The surface our binder covers runs along a strand, around a loop and onto a short helix of a bacterial MoaD/ThiS family protein. It mixes leucines and a proline with charged and polar side chains.

Here is the target: MNVKIKLFQDYKQYHDTPEYELELPAGTTAGEIVRQLGIKGPELAYLILILKGKRVYEEYVLQDGDELVFAAPIGGG

And here is the starting binder, a nanobody of 113 residues: QVQLQESGGGLVQPGGSLRLSCAASGTIADIDVLGWYRQAPGKERELVASIFRNGNTLYAESVEGRFTISRDNVKNTLYLQMNSLKPEDTAMYYCRDQDTKSWGQGTQVTVSS

This is the structural model for those sequences.
Amino acid sequence: MNVKIKLFQDYKQYHDTPEYELELPAGTTAGEIVRQLGIKGPELAYLILILKGKRVYEEYVLQDGDELVFAAPIGGG
Amino acid sequence: QVQLQESGGGLVQPGGSLRLSCAASGTIADIDVLGWYRQAPGKERELVASIFRNGNTLYAESVEGRFTISRDNVKNTLYLQMNSLKPEDTAMYYCRDQDTKSWGQGTQVTVSS
Repeated sequence: MNVKIKLFQDYKQYHDTPEYELELPAGTTAGEIVRQLGIKGPELAYLILILKGKRVYEEYVLQDGDELVFAAPIGGG
Repeated sequence: QVQLQESGGGLVQPGGSLRLSCAASGTIADIDVLGWYRQAPGKERELVASIFRNGNTLYAESVEGRFTISRDNVKNTLYLQMNSLKPEDTAMYYCRDQDTKSWGQGTQVTVSS
């Protein structure tokens, strides 16, 4: 299956381009992509995964054509 | 552009093992994502295992725990170790650089008693 990965903010450090396509085995979860990218520490603790404008979680099973966004909350003071 | 050639397929009994090889015509160390795919009769081709340049791997749920993808950057060879084979693993197997659109001829794996 094919998905698009979009990395915002500090998550851009985990790939050469901030947006890219990736072919994945069937049954791959969003959490498996987080682990494949090697996201650790504070970036992992604050990570929000977004699909179609809604937050998804690590157990979400990716589907063909999904666009998975990696972002952090924008904090106030 | 690296050319890839599959080998190592054969006929095995259920529960058996095979190791597939994928010989590259050039350097594979710089390839971002390498994968093993399979196509069973009457089915669409599916990605069963991926290995990334950083060494991380992903597997289809149907093969996880039974198949192991690996690569040897010195020999420029990609491997698929297949254990605990089942009849449903019967397919033509292909290795591929995800950045290319071409497919090799593949190597046939047949799991039958």

We number residues sequentially along each chain, not by an antibody scheme. Every structure and every effect on binding we discuss is a computed prediction, not a measurement.

At the start, the target's Glu23, on the strand, takes hydrogen bonds from the binder's framework Tyr37 and CDR3 Gln98, and forms a salt bridge with Arg96. Framework Leu47 lies across target residues 23 to 25, and the binder's Glu61 pairs backbone to backbone with the target's Ala26. CDR2 reaches the helix, where the binder's Glu64 sits near the like-charged Glu32. Every change is made in the binder, and each variant is built on the running best and compared with it.

We begin with F52L and L58W, both in CDR2. The binder's Phe52 rests against the target's Leu22 and Gln36, and its Leu58 against the target's Pro25 and Glu32. The pair is predicted to be very harmful. The complex cannot be modelled with confidence, so there are no new contacts to read. Losing a ring at one site or crowding the other could each be responsible.

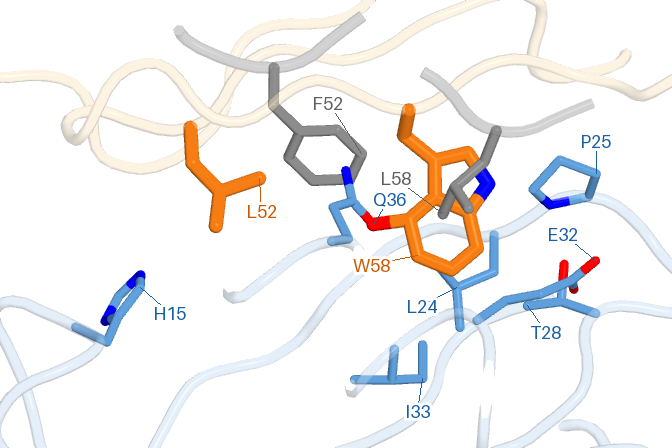
F52L and L58W near the target's Leu24, Pro25, Glu32 and Gln36, with old side chains gray, new ones orange and target residues blue. Here and below, any dashes link polar atoms that lie close in one sampled model; the text follows the consensus of the predictions, so the two can differ.

Next, F52L comes with L58F, altering the same contacts with a smaller ring at 58. This is also a far poorer predicted binder, with no dependable placement. Both variants give up Phe52 and enlarge residue 58, so we cannot separate the causes.

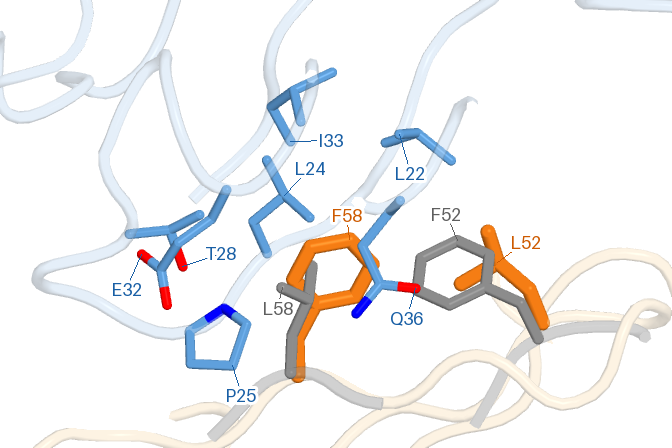
F52L and L58F beside the target's Leu22, Pro25, Glu32 and Gln36.

Now take N54H with L58I. The binder's Asn54, in CDR2, hydrogen-bonds to the backbone of the target's Gln36, while Leu58 touches Pro25 and Glu32. Predicted affinity is higher, and this becomes the running best. Ile58 keeps both neighbours and adds the target's Thr28. His54 makes no steady contact, and the binder's Asn56 also loses its hydrogen bond to the Gln36 backbone. Isoleucine, which branches closer to the backbone, may fit this spot well enough to offset those losses, though it is not tested alone.

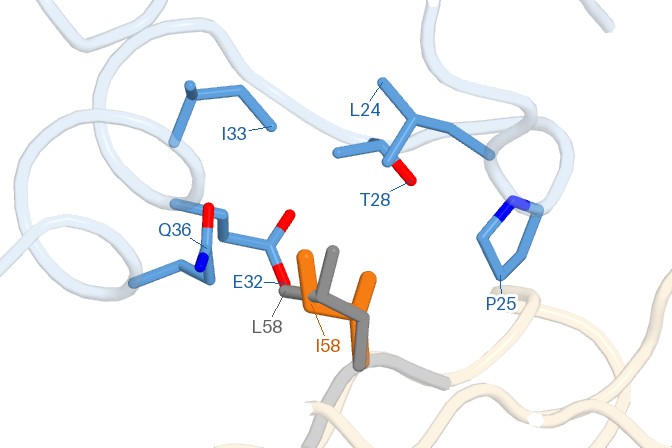
L58I among the target's Pro25, Thr28, Glu32 and Ile33.

N56F replaces that CDR2 asparagine, which now only leans on the target's Gln36. The modelled interaction gets stronger, and we carry Phe56 forward. The ring covers the target's Arg35 as well as Gln36. Long polar side chains have hydrocarbon stems and flat ends that can lie against an aromatic face, which probably explains the gain.

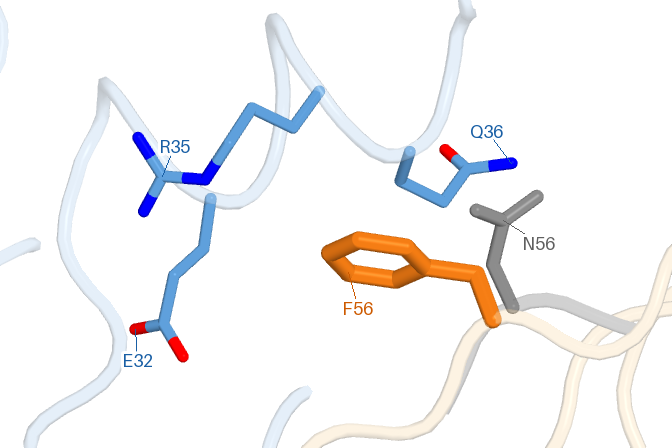
N56F with the target's Glu32, Arg35 and Gln36.

F52T and F56T put threonine in place of two rings, one touching Leu22 and Gln36, the other Arg35 and Gln36. Predicted affinity is much lower, and the binder finds no reliable position. Threonine is probably too short to cover either stretch, though we cannot apportion the loss.

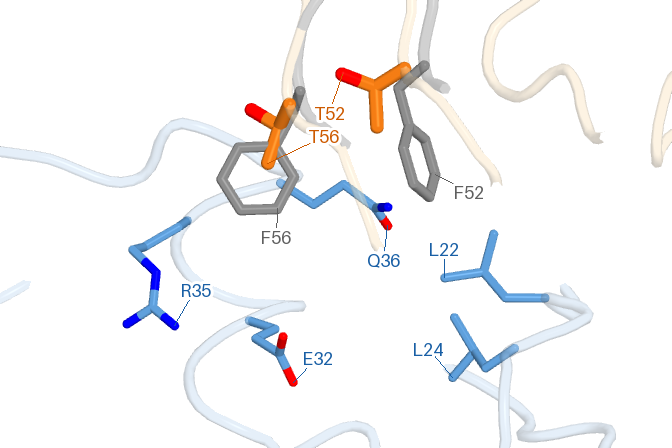
F52T and F56T near the target's Leu22, Arg35 and Gln36.

F52W, on its own, enlarges the ring that spans the target's Leu22 and Gln36. The change is predicted to be strongly harmful, leaving the arrangement of the two proteins uncertain. Being aromatic is apparently not enough here; the larger indole may not fit between strand and helix.

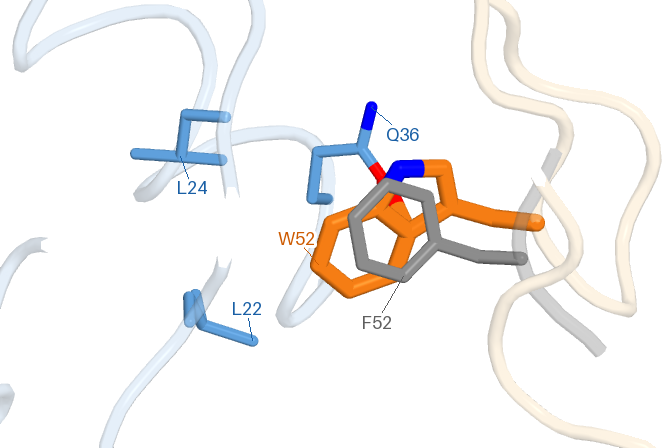
F52W beside the target's Leu22, Leu24 and Gln36.

The next variant combines F56Y and I58F. Phe56 lies on Arg35 and Gln36, and Ile58 on Pro25, Thr28 and Glu32. We get a much poorer predicted binder, without a trustworthy model of the complex. Every variant so far with a ring at 58 has fared this way, which suggests crowding, but each carries a second change, and the tyrosine hydroxyl could matter here.

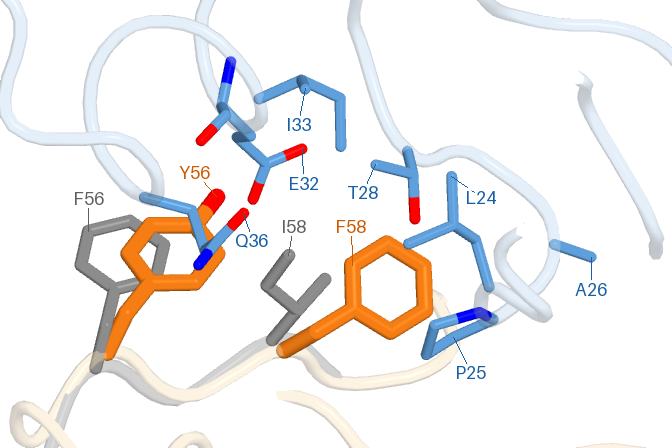
F56Y and I58F, laid onto the earlier design's pose, near the target's Pro25, Thr28, Glu32 and Gln36.

With F56N and Y59W, we take the ring off Arg35 and Gln36 and enlarge the binder's Tyr59, a CDR2 residue that only grazes the target's Pro25 and Ala26. The modelled interaction gets far weaker, and no placement is convincing. Asn56 was workable in earlier designs, so the tryptophan likely adds a cost beyond the loss of Phe56.

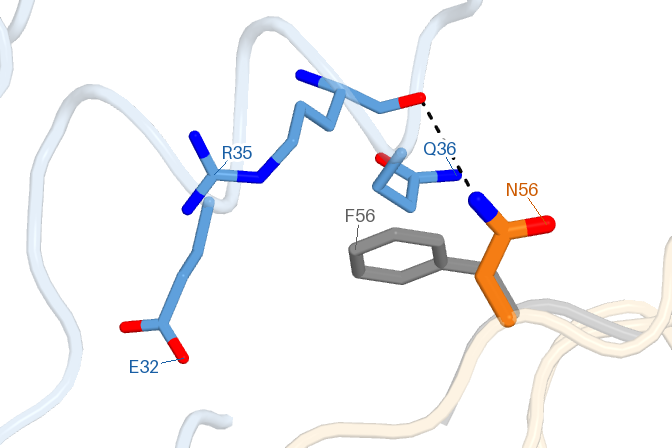
F56N with the target's Glu32, Arg35 and Gln36.

F52N and F56W make the residue on Leu22 and Gln36 small and polar, and the one on Arg35 and Gln36 bulkier. Together they are predicted to be very harmful, and the complex is left undefined. Asparagine would be a poor partner for the greasy Leu22, which may be reason enough, so we learn little about Trp56.

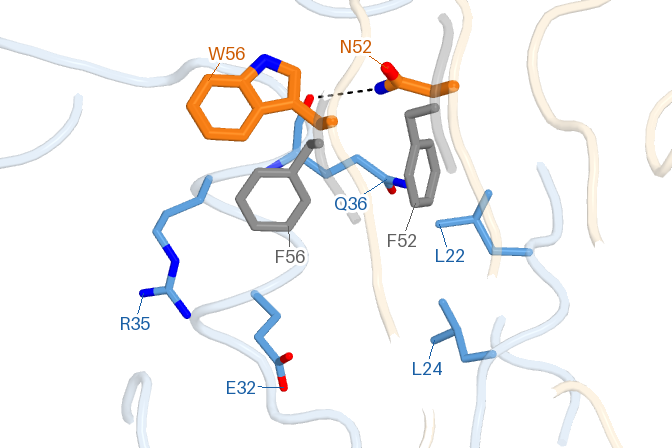
F52N and F56W near the target's Leu22, Arg35 and Gln36.

F52I and F56A swap the same two rings, which share the target's Gln36, for smaller nonpolar side chains. Predicted affinity falls a long way, again with no credible structure. Hydrophobic character without the rings' shape and reach seems insufficient.

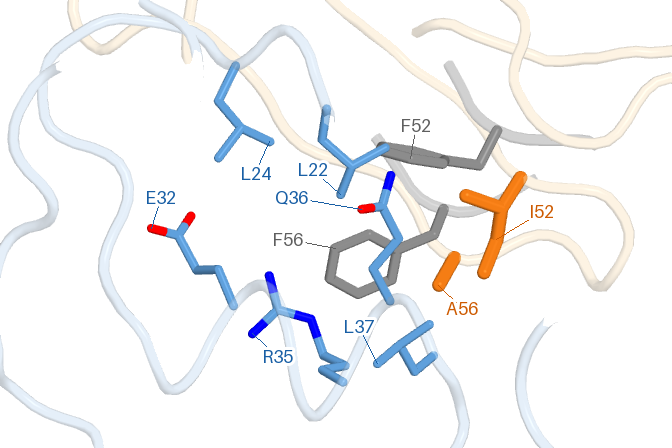
F52I and F56A near the target's Leu22, Arg35, Gln36 and Leu37.

Now consider F56I with Y59E, where Phe56 covers Arg35 and Gln36 and Tyr59 brushes Pro25 and Ala26. This is a poorer predicted binder. Ile56 holds on to Gln36 but no longer reaches Arg35, and Glu59 just skims Pro25. The lost arginine contact is a plausible cause, although the new charge may contribute.

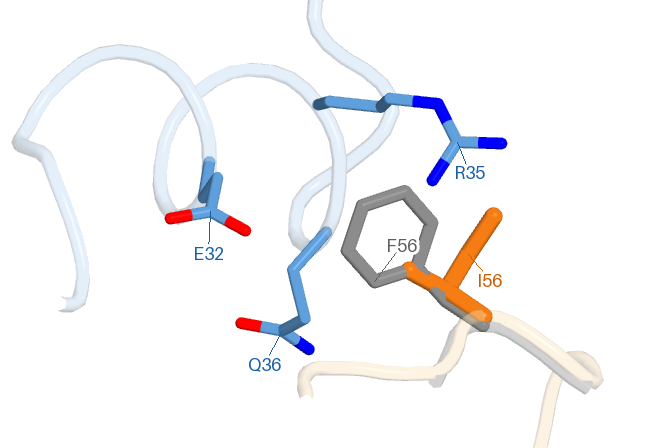
F56I with the target's Glu32, Arg35 and Gln36.

I58L and Q98R act at two separate sites. Ile58 touches Pro25, Thr28 and Glu32, while Gln98 in CDR3 lies against the target's Glu23 and hydrogen-bonds to its backbone. The modelled interaction weakens greatly, and the binder cannot be placed with assurance. Leu58 was workable in the starting design, so suspicion falls mainly on the arginine.

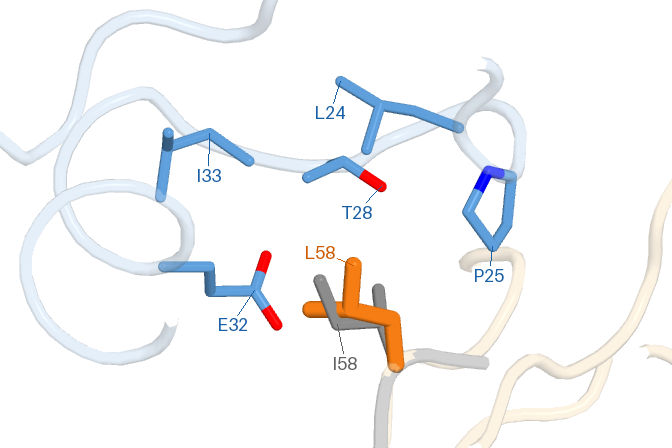
I58L among the target's Pro25, Thr28, Glu32 and Ile33.

H54N and Y59S change two residues that touch little: His54 has no lasting partner, and Tyr59 sits at the fringe of Pro25 and Ala26. The pair is predicted to be helpful and gives us a new running best. Asn54 recovers its hydrogen bond to the backbone of the target's Gln36, while Ser59 makes only a glancing contact with Pro25. The restored bond is the visible explanation, but trimming residue 59 may help too.

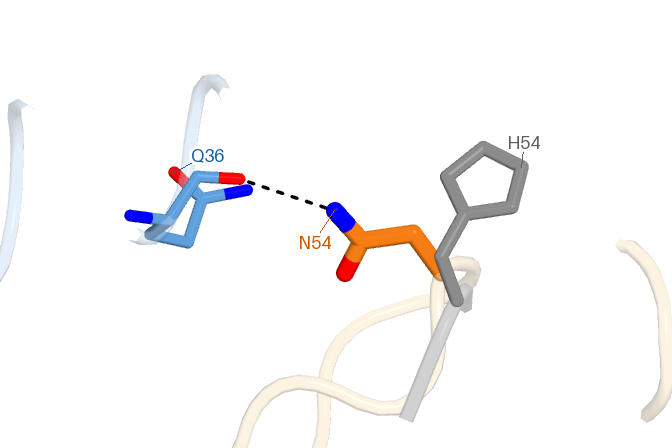
H54N beside the target's Gln36.

On that background, F52I alone replaces the ring against Leu22 and Gln36. Predicted affinity is far lower, and no reliable complex emerges. With Phe56 still present, this loss belongs to position 52. Since both smaller and larger residues fare badly there, the site seems to need phenylalanine's particular size and flat shape.

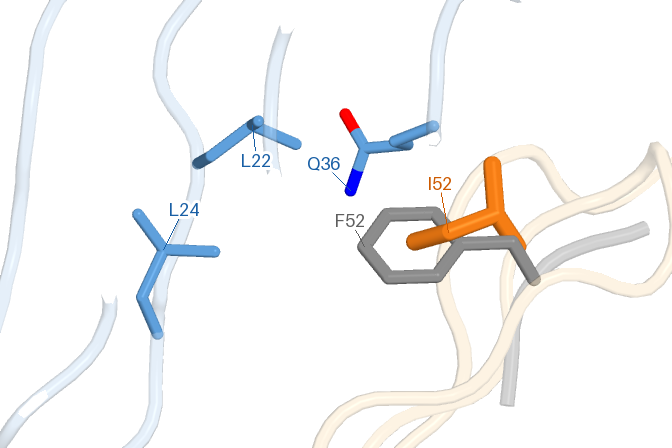
F52I beside the target's Leu22, Leu24 and Gln36.

I58E puts a carboxylate where isoleucine meets the target's Pro25, Thr28 and Glu32. The result is a much poorer predicted binder. It settles in a different pose, in which Glu58 has no steady contact with the target. The original site would probably force a negative charge against a proline ring and next to the like charge of Glu32.

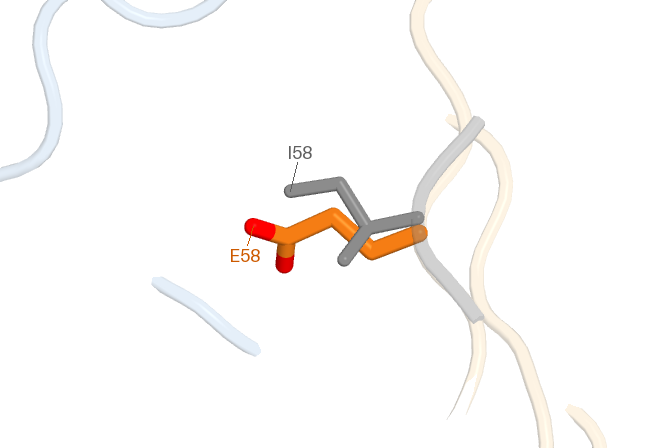
I58E, with the old binder laid onto the new pose and no target residue close enough to be drawn.

F56I appears again, now with S59K; Phe56 lies across Arg35 and Gln36, and Ser59 hardly reaches Pro25. Here the modelled interaction gets much weaker. As before, Ile56 keeps only Gln36, and Lys59 remains at the edge of Pro25. Both isoleucine variants lose Arg35, which supports a role for the ring. The contacts do not explain why this drop is larger, and the running best differs between the two comparisons.

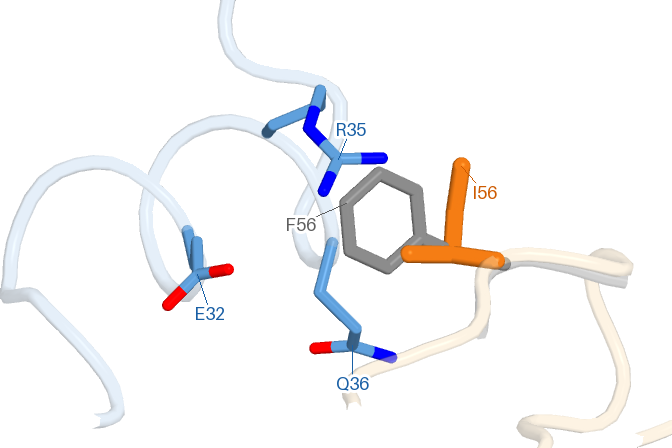
F56I near the target's Glu32, Arg35 and Gln36.

Q98K replaces the glutamine that rests on the target's Glu23 and bonds to its backbone. Predicted affinity is lower. Lys98 forms no persistent contact, and the binder's Phe52 loses touch with the target's Leu22. A positive charge near a glutamate looks attractive on paper, but the glutamine's hydrogen bond is to the backbone, and it may help hold the neighbouring contacts in place.

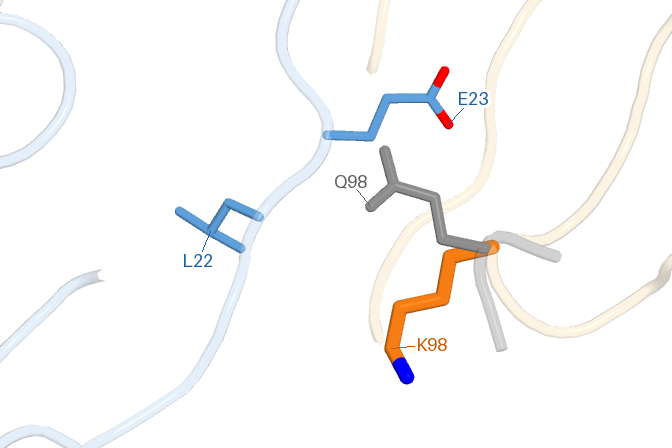
Q98K beside the target's Leu22 and Glu23.

Q98R, by itself, puts arginine in place of that same contact with Glu23. It is predicted to be severely harmful, and the model gives no dependable arrangement. This change could therefore account for the earlier loss alongside I58L. Both long, basic residues fare worse than glutamine, suggesting that the length and hydrogen-bonding geometry of its amide matter more than opposite charge.

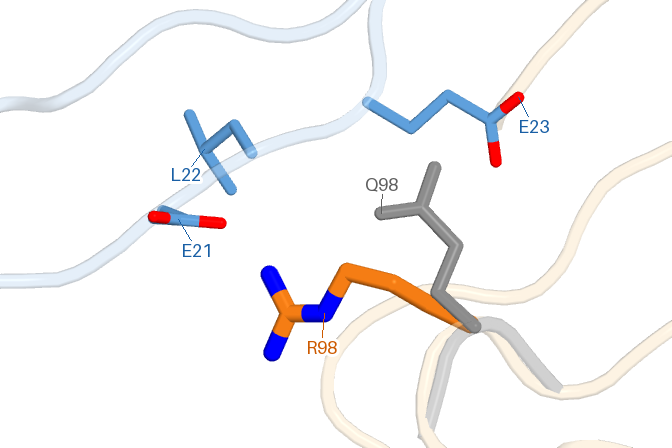
Q98R, laid onto the earlier design's pose, near the target's Glu21, Leu22 and Glu23.

The best design overall is thus the one reached with H54N and Y59S. It differs from the start by N56F, L58I and Y59S, and it is a far better predicted binder, with a confidently modelled interface.

Its sequence is: QVQLQESGGGLVQPGGSLRLSCAASGTIADIDVLGWYRQAPGKERELVASIFRNGFTISAESVEGRFTISRDNVKNTLYLQMNSLKPEDTAMYYCRDQDTKSWGQGTQVTVSS

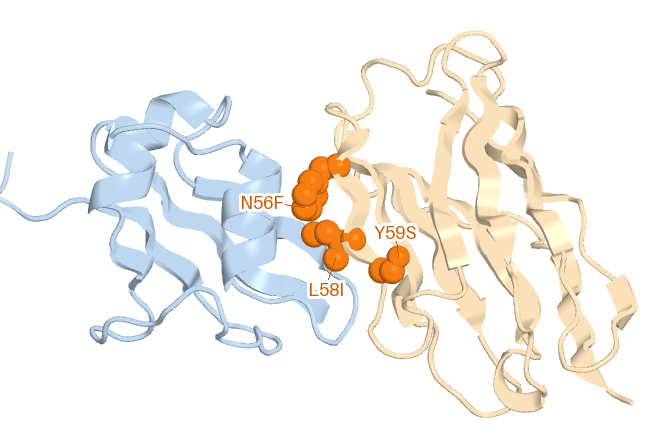
The whole final complex, with the target pale blue, the binder pale orange and the side chains that differ from the start as orange spheres.

So what does this target want? The predictions favor a binder with two phenylalanines in CDR2: Phe52 bridging the target's Leu22 and Gln36, and Phe56 lying over Arg35 and Gln36. They favor a branched aliphatic residue at 58, best seen with isoleucine against Pro25, Thr28 and Glu32. They also favor neutral amides that bond to the target's backbone, Asn54 at Gln36 and Gln98 at Glu23. Serine is acceptable at the peripheral position 59, though its own contribution is unresolved. The binder's framework Tyr37, Leu47 and Glu61 hold the strand and loop in both the starting and final models, but are never varied.

The predictions argue against replacing Phe52, shrinking Phe56, placing a negative charge at 58 or putting a basic residue at 98. Rings at 58 also look risky, though we only see them alongside other changes. On this surface, the models favor close fit and backbone hydrogen bonds over added charge.